User: How does this starting nanobody sit on its target, a DUF5753 domain-containing protein from Deinococcus?

Target: MGWRIFATAEIRDSHATLYLTPQQTVCLRAKAGEALLLDRAYATVEDAIMDAAVQPQLPQPLYDALLDAVERRSHAEAEELRWTPQWPDDS

Starting nanobody: QVQLQESGGGLVEAGGSLRLSCLGSGLPFSEYVMGWFRQAPGKEREFVASISADGSNGNYADSVKGRFTISRDNAKNTVYLQMSSLKPEDTAVYYCAGLRNYRLDVWGQGTQVTVSS

Here is the predicted structure of the unmutated complex.
Amino acid sequence: MGWRIFATAEIRDSHATLYLTPQQTVCLRAKAGEALLLDRAYATVEDAIMDAAVQPQLPQPLYDALLDAVERRSHAEAEELRWTPQWPDDS
Amino acid sequence: QVQLQESGGGLVEAGGSLRLSCLGSGLPFSEYVMGWFRQAPGKEREFVASISADGSNGNYADSVKGRFTISRDNAKNTVYLQMSSLKPEDTAVYYCAGLRNYRLDVWGQGTQVTVSS
């Protein structure tokens, strides 16, 4: 079981993605173009959502889109999506 | 219908203390991760503190660490924010909010905290 994308959102050249790890922890990565806005680990998705709500480097439209994506994910399924995402490997 | 109601706000001198309360009703309170946010005039909303559904974990903004304490009593459907060593910069409307099933979908109406110098 690999890392999975729980939710992702994109506004223009900015994106934010919540990843679930096999250890049931969470990573939130956000970028604007090539600039890294946030790359943090959390115990839960809820911690990530609460912390992301106040990150000044995270544009409000991007956060709002991410929250919408999390909401849609929570409605769409109760079990693993049929994907096995690999953690982005970037040297 | 009101699902979260804040209380305990008011006017306090710098260096003083206040305890905010947020009462949940008509919702499965113990399933919610609860948070406090604040908004000063002309500024964007900012995170203050959060607490896990069972009360075992709290998280704080750097600006309030060591001065504010979040807690909850699930038997009373209430989350608290104990604020100490208050500063004029803490002046804001304080809102409680709840997250359940990955949705941040319930907000209180806010309570005003004013810290005078």
């Amino acid at each position: 079981m690999g890392w999975r994308i729980f939710a992702t959102a994109e506004i223009r050249d900015s994106h934010a993605t919540l990843y679930l790890t096999p250890q049931q922890t969470v990573c939130l990565r956000a970028k604007a173009g090539e600039a890294l806005l946030l790359d943090r680990a959390y115990a839960t998705v809820e911690d990530a959502i609460m912390d992301a709500a106040v990150q000044p480097q995270l544009p409000q439209p991007l956060y709002d889109a991410l929250l919408d994506a999390v909401e849609r994910r929570s409605h769409a399924e109760a079990e693993e999506l049929r994907w096995t995402p690999q953690w982005p490997d970037d040297s | 219908q009101v699902q979260l109601q804040e209380s305990g706000g008011g006017l306090v001198e710098a260096g003083g203390s206040l305890r905010l309360s947020c009462l949940g009703s008509g919702l499965p309170f113990s399933e919610y991760v609860m948070g406090w946010f604040r908004q000063a005039p002309g500024k964007e909303r900012e995170f203050v503190a959060s607490i896990s559904a069972d009360g075992s974990n709290g998280n704080y903004a750097d600006s309030v660490k060591g001065r504010f304490t979040i807690s909850r009593d699930n038997a009373k459907n209430t989350v608290y924010l104990q604020m100490s060593s208050l500063k004029p910069e803490d002046t804001a409307v304080y809102y409680c909010a709840g997250l359940r099933n990955y949705r941040l979908d319930v907000w209180g109406q806010g309570t005003q905290v004013t810290v005078s110098s």

Model: It rests against a mostly helical surface. Binder V33, F37, S50, L99 and L104 gather around target M50, while binder F37 and F47 cover target V54. From CDR3, Y102 reaches target F6, V45, E46, I49, V70 and S74, and R103 meets target E71. Numbering is sequential along each chain, not an antibody scheme.

All structures, and all gains, losses and ties in binding, are computed rather than measured. Each step is compared with the parent sequence, the best design so far.

User: The first step swaps G35P, S50G and L104F into the binder. S50 and L104 lie against target M50, and G35 grazes it. Which binds more strongly, variant or parent?

Model: The parent, by prediction. The variant has no reliable pose. All three swaps alter the surroundings of target M50, and proline may disturb a strand, but none can be singled out.

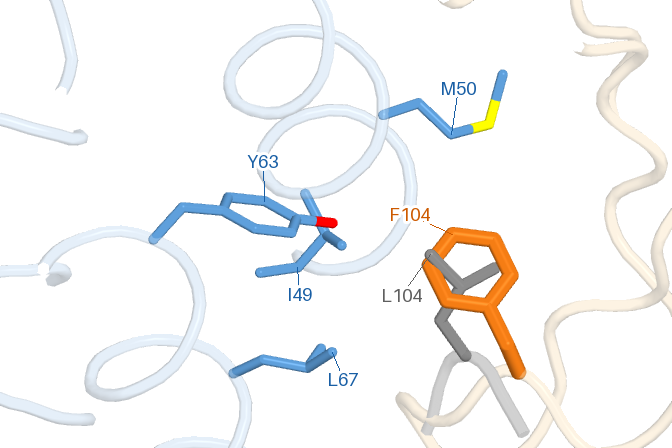
L104F near target I49, M50, Y63 and L67, with the old side chain gray, the new one orange and target residues blue. These views use one predicted model apiece and draw its polar contacts as dashes; some don't hold up in repeat predictions, and the text doesn't count them.

User: Next come N101Q, R103K and L104W. N101 has no steady contact, R103 touches target E71, and L104 touches target M50. Do they make a better binder?

Model: No, a worse one in the prediction, again without a dependable pose. Tryptophan may be too bulky beside target M50, though the other swaps could be responsible.

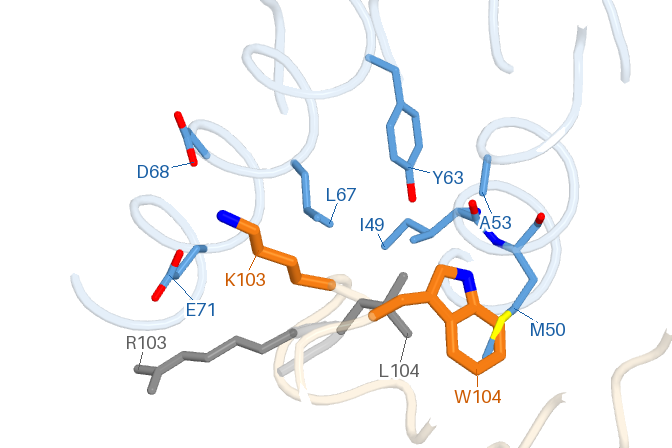
R103K and L104W, overlaid on the parent's pose, near target M50, L67, D68 and E71.

User: M34 only brushes target M50, and P28 and N59 make no lasting contact. Is the P28T, M34I, N59Y version a better binder?

Model: Yes, it's predicted to be better, and all three swaps carry forward. Y59, in CDR2, hydrogen-bonds to the backbone of target A41 and lies against Y42, A43 and D47. Binder T28 and I34 gain no contacts, so the ring is a plausible cause, though this step doesn't isolate it.

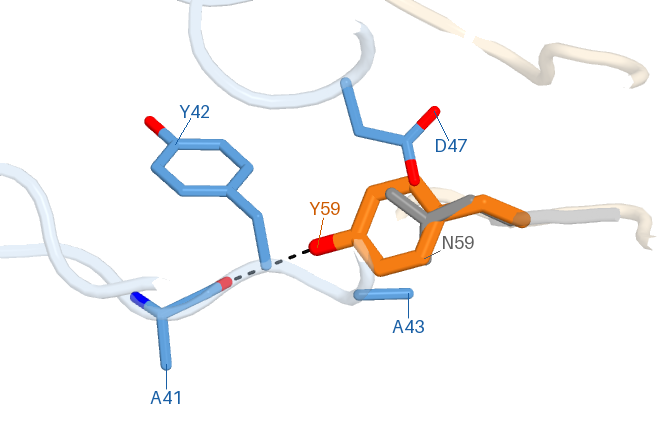
N59Y beside target A41, Y42, A43 and D47, with the old binder overlaid on the new pose.

User: Binder Y102 now contacts target V45, E46, I49, V70 and S74. How does Y102F rank against the parent sequence?

Model: They look equivalent in the prediction, so tyrosine stays. F102 loses target S74 but keeps the rest, suggesting that the hydroxyl adds little in this largely nonpolar patch.

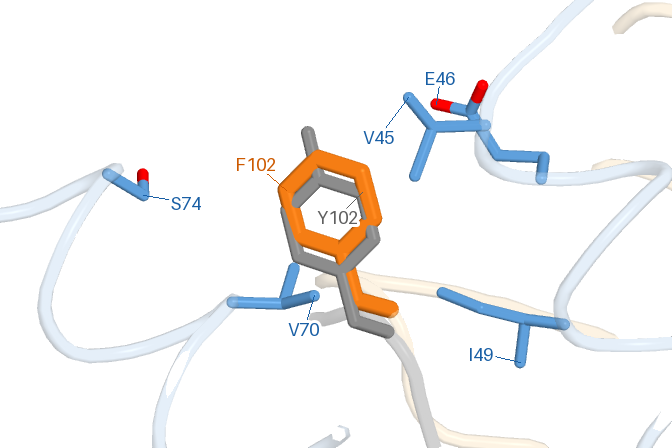
Y102F among target V45, E46, I49, V70 and S74.

User: L104, in CDR3, leans on target M50. Does L104I improve the binder?

Model: Yes, the prediction says it does, and I104 joins the parent sequence. It still touches target M50, so the contacts don't explain the gain. Branching closer to the backbone may fit better or steady the loop.

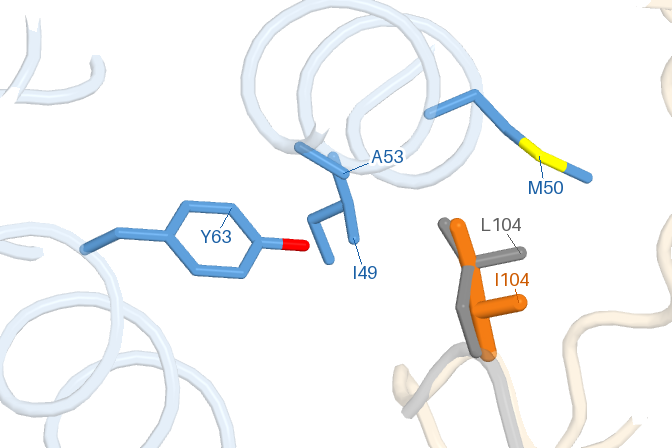
L104I near target I49, M50, A53 and Y63.

User: Take V33R, N57S and Y59N. V33 touches target E46, N57 skims target A43 and T44, and Y59 spans target A41 to A43 and D47. Is this version better?

Model: No, it's predicted to be far poorer. R33 touches target E46 and M50 and forms a salt bridge with D47. Binder N59 hydrogen-bonds to that aspartate but leaves target A41 to A43, and binder S57 loses contact. The new polar bonds apparently can't offset the combined losses.

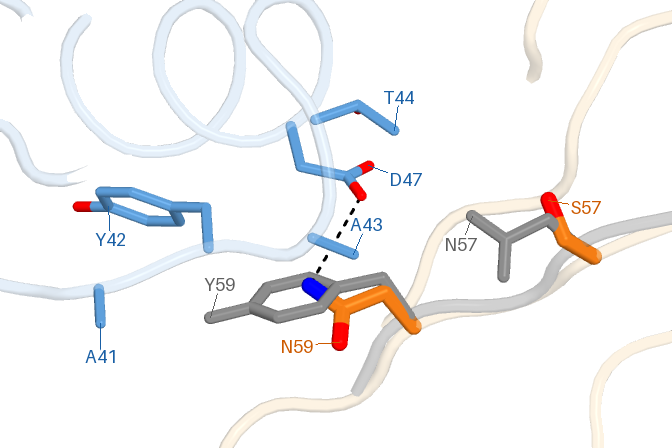
Y59N and N57S near target A41, Y42, A43, T44 and D47.

User: Y59 bonds to the backbone of target A41 and rests against Y42, A43 and D47. Which binds more strongly, Y59F or the parent?

Model: The variant appears stronger in the prediction and becomes the parent sequence. F59 gives up the hydrogen bond but keeps the other contacts. The ring seems to be what counts, and the hydroxyl's bond may not repay the cost of shedding water.

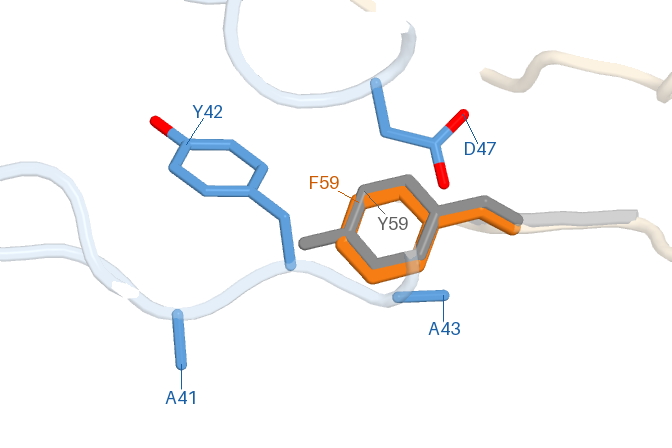
Y59F beside target A41, Y42, A43 and D47.

User: Y102 sits among target V45, E46, I49, V70 and S74. Does Y102R make a better binder?

Model: No, a far worse one by prediction, with no trustworthy pose. Despite nearby glutamates, a flexible, charged side chain probably can't replace a ring against the target's valines and isoleucine.

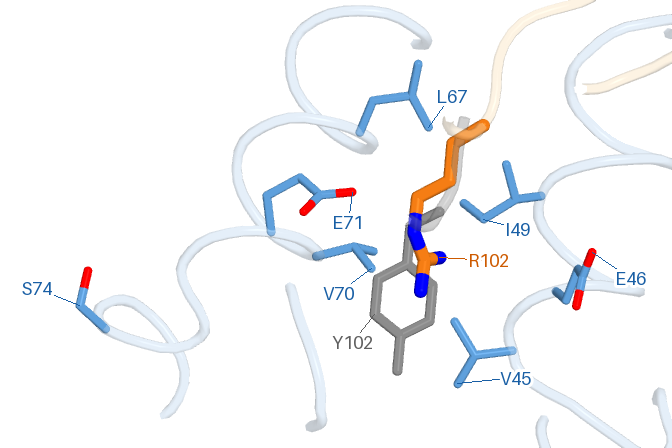
Y102R near target V45, E46, I49, V70, E71 and S74.

User: V33, in CDR1, touches target E46 and M50. Is the V33W version better than the parent?

Model: No, it's computed to be much poorer. W33 keeps those contacts and adds target D47, but the pose shifts. Binder F47 and L99 gain target V54, and binder Y102 gains M50. Meanwhile binder F37, E44 and R45 lose target M50, P56 and V54, respectively. The large ring likely pushes the framework out of place.

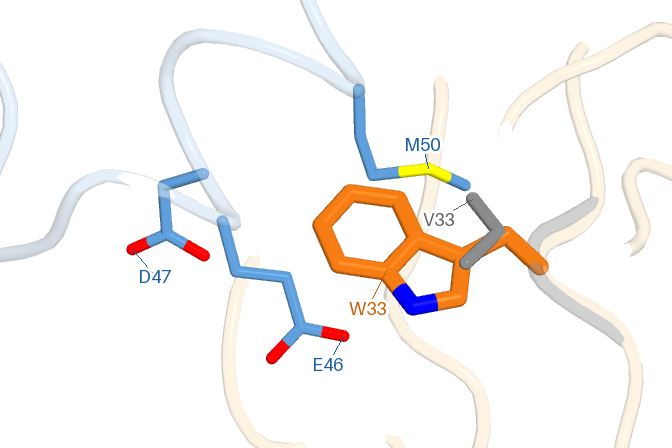
V33W beside target E46, D47 and M50, with the old binder overlaid on the new pose.

User: Consider I34M, A53S and F59N. Binder I34 grazes target M50, binder A53 has no steady contact, and F59 covers target Y42, A43 and D47. Which ranks higher, variant or parent?

Model: The parent is predicted to bind far more strongly. M34 and S53 leave contacts unchanged, while N59 touches only target D47, with a hydrogen bond. Losing the ring is the likeliest cause.

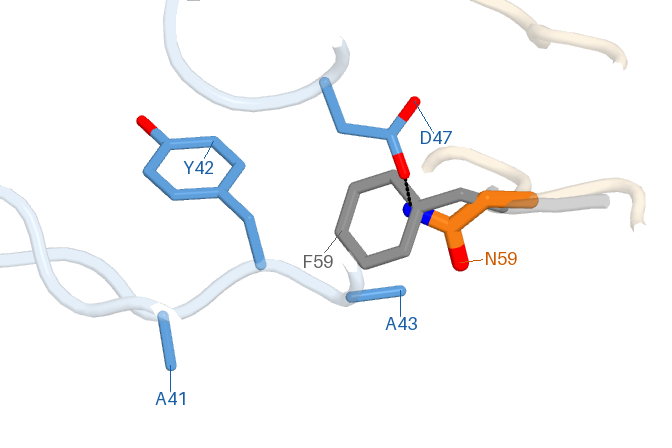
F59N, from the triple swap, near target A41, Y42, A43 and D47.

User: Does F59N alone, at that contact with target Y42, A43 and D47, improve the binder?

Model: No, predicted binding is far worse, so this swap is enough for a large loss. N59 again bonds to target D47, which seems poor compensation for uncovering Y42 and A43.

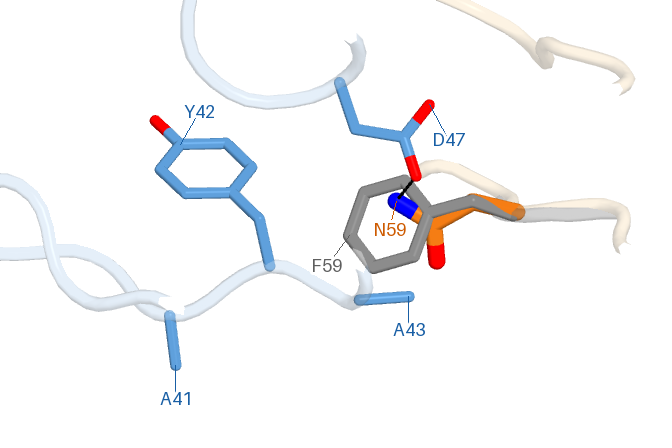
F59N alone near target A41, Y42, A43 and D47.

User: Now F59R, L99V and I104V. F59 meets target Y42, A43 and D47, L99 meets target E46, I49 and M50, and I104 meets target M50. Is this version better?

Model: No, it's modelled as far poorer, and its placement is uncertain. Removing the ring while shortening two side chains around target M50 probably sacrifices too much packing, though their shares can't be separated.

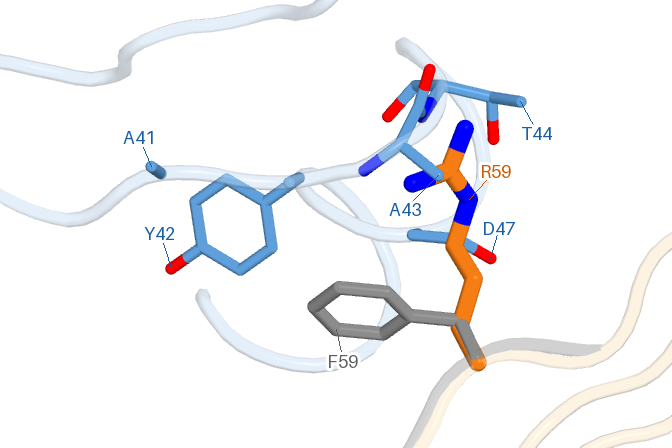
F59R, overlaid on the parent's pose, near target Y42, A43, T44 and D47.

User: S50 now hydrogen-bonds to target D47, N57 brushes target A43 and T44, and Y102 occupies the patch around target V45, I49 and V70. How does S50F, N57D, Y102H rank?

Model: The parent is predicted to be much stronger, and the variant finds no convincing pose. F50 can't make serine's bond, D57 brings negative charge toward an acidic surface, and H102 is smaller and more polar. Any could contribute.

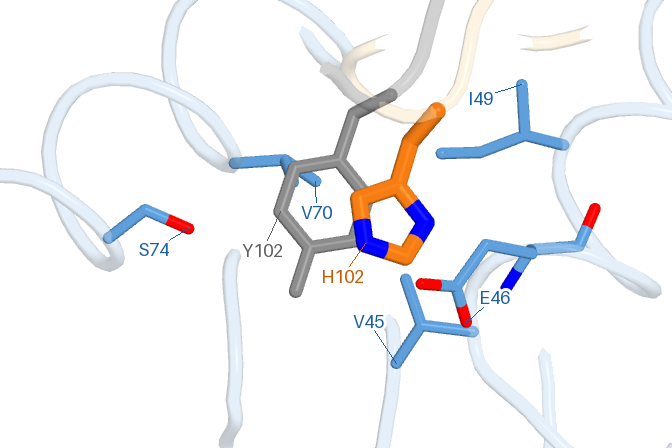
Y102H, overlaid on the parent's pose, among target V45, E46, I49, V70 and S74.

User: F59 lies over target Y42, A43 and D47. Does F59S make a better binder?

Model: No, a worse one by prediction. S59 retains only a hydrogen bond to target D47. Like asparagine, it probably lacks the surface to cover target Y42 and A43, though the contacts don't explain why serine costs less.

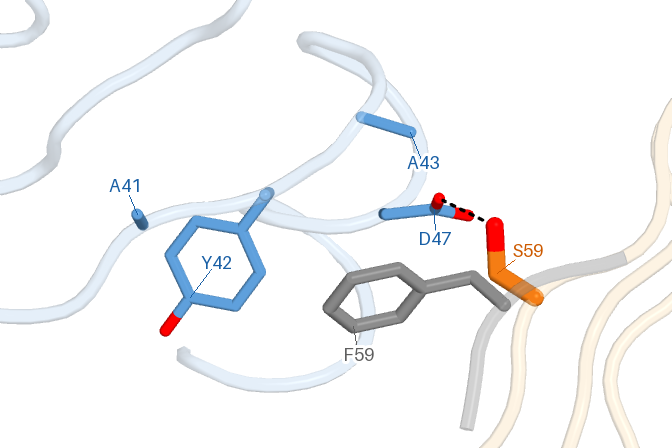
F59S near target A41, Y42, A43 and D47.

User: R103 now touches target L67 and forms salt bridges with D68 and E71. Is the R103Y version better?

Model: No, it's expected to be poorer. Y103 contacts target L67 and E71 and hydrogen-bonds to D68 and E71. Neutral bonds seem to serve this acidic pair less well than a positive charge.

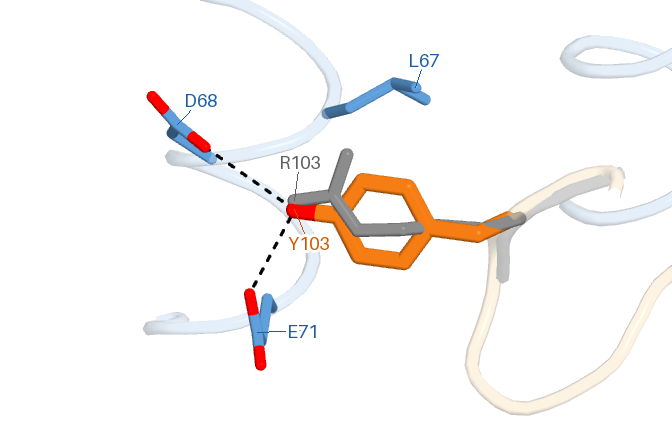
R103Y beside target L67, D68 and E71.

User: At that same contact with target L67, D68 and E71, how does R103S rank against the parent?

Model: The parent binds more strongly in the prediction. S103 only grazes target L67, and both salt bridges vanish. Serine apparently lacks the reach as well as the charge.

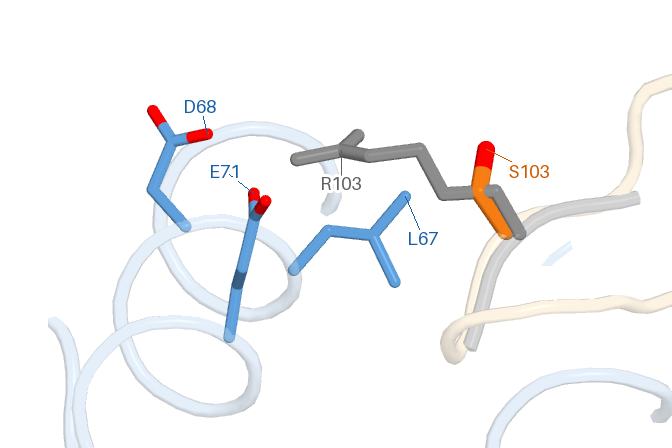
R103S near target L67, D68 and E71.

User: Try A97F, Y102A and R103Y. A97 skims target M50, Y102 covers the patch around target I49 and V70, and R103 pairs with target D68 and E71. Do they improve the binder?

Model: No, it's predicted to be far worse, with no credible pose. R103Y is unfavorable alone. Stripping the ring from binder position 102 and adding bulk near target M50 may deepen the loss.

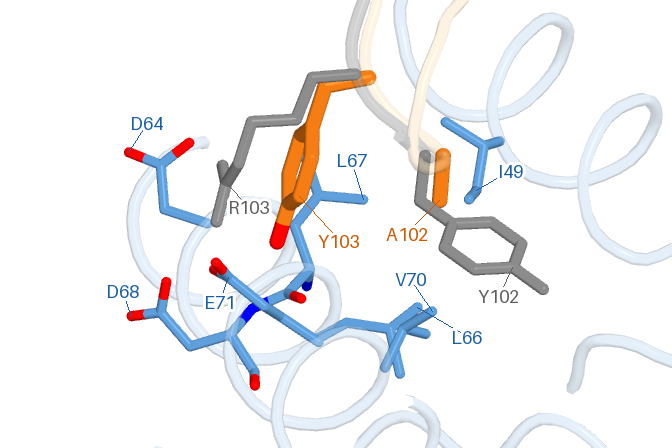
Y102A and R103Y, overlaid on the parent's pose, near target I49, L67, D68, V70 and E71.

User: L99, in CDR3, nestles against target E46, I49 and M50. Is the L99W version better?

Model: No, the prediction makes it far poorer, and no clear pose emerges. Tryptophan is probably too large for the space leucine fills against this helix.

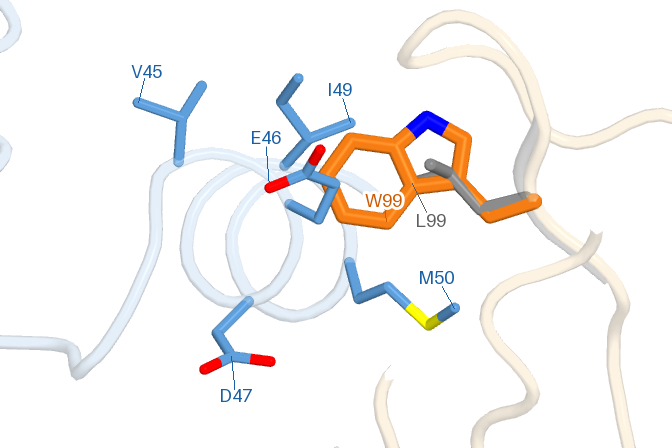
L99W, overlaid on the parent's pose, near target V45, E46, D47, I49 and M50.

User: Which design is best overall, and what does this target want?

Model: The best carries P28T, M34I, N59F and L104I. It is predicted to bind far better than the start, with a confidently modelled interface.

Final nanobody: QVQLQESGGGLVEAGGSLRLSCLGSGLTFSEYVIGWFRQAPGKEREFVASISADGSNGFYADSVKGRFTISRDNAKNTVYLQMSSLKPEDTAVYYCAGLRNYRIDVWGQGTQVTVSS

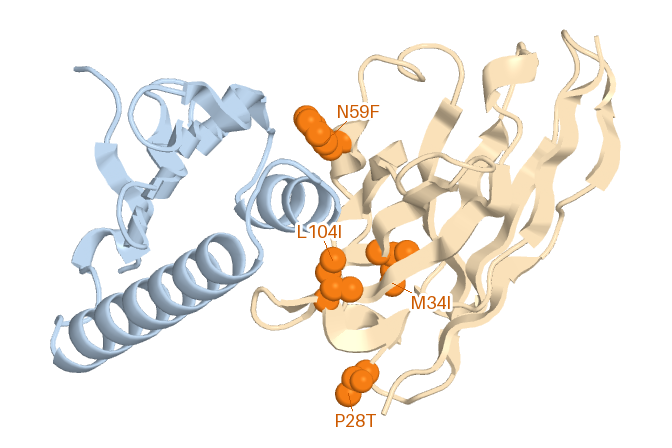
The final complex, with the target pale blue, the binder pale orange and side chains that differ from the start as orange spheres.

The predictions favor a snug, nonpolar surround for target M50: binder V33, L99 and I104, supported by framework F37 and F47. Binder E44 and R45 extend the contact to target P56 and V54, and binder S50 hydrogen-bonds to target D47, though none of these three is tested alone.

They also favor two aromatic rings and a positive charge. At binder position 59, phenylalanine beats tyrosine against target Y42, A43 and D47. At binder position 102, either ring suits target V45, I49 and V70. Arginine at binder position 103 complements target D68 and E71.

The predictions argue against tryptophan at binder positions 33 and 99, small polar residues at 59, arginine at 102, and tyrosine or serine at 103. On this surface, an added hydrogen bond does not appear to make up for a lost ring or salt bridge.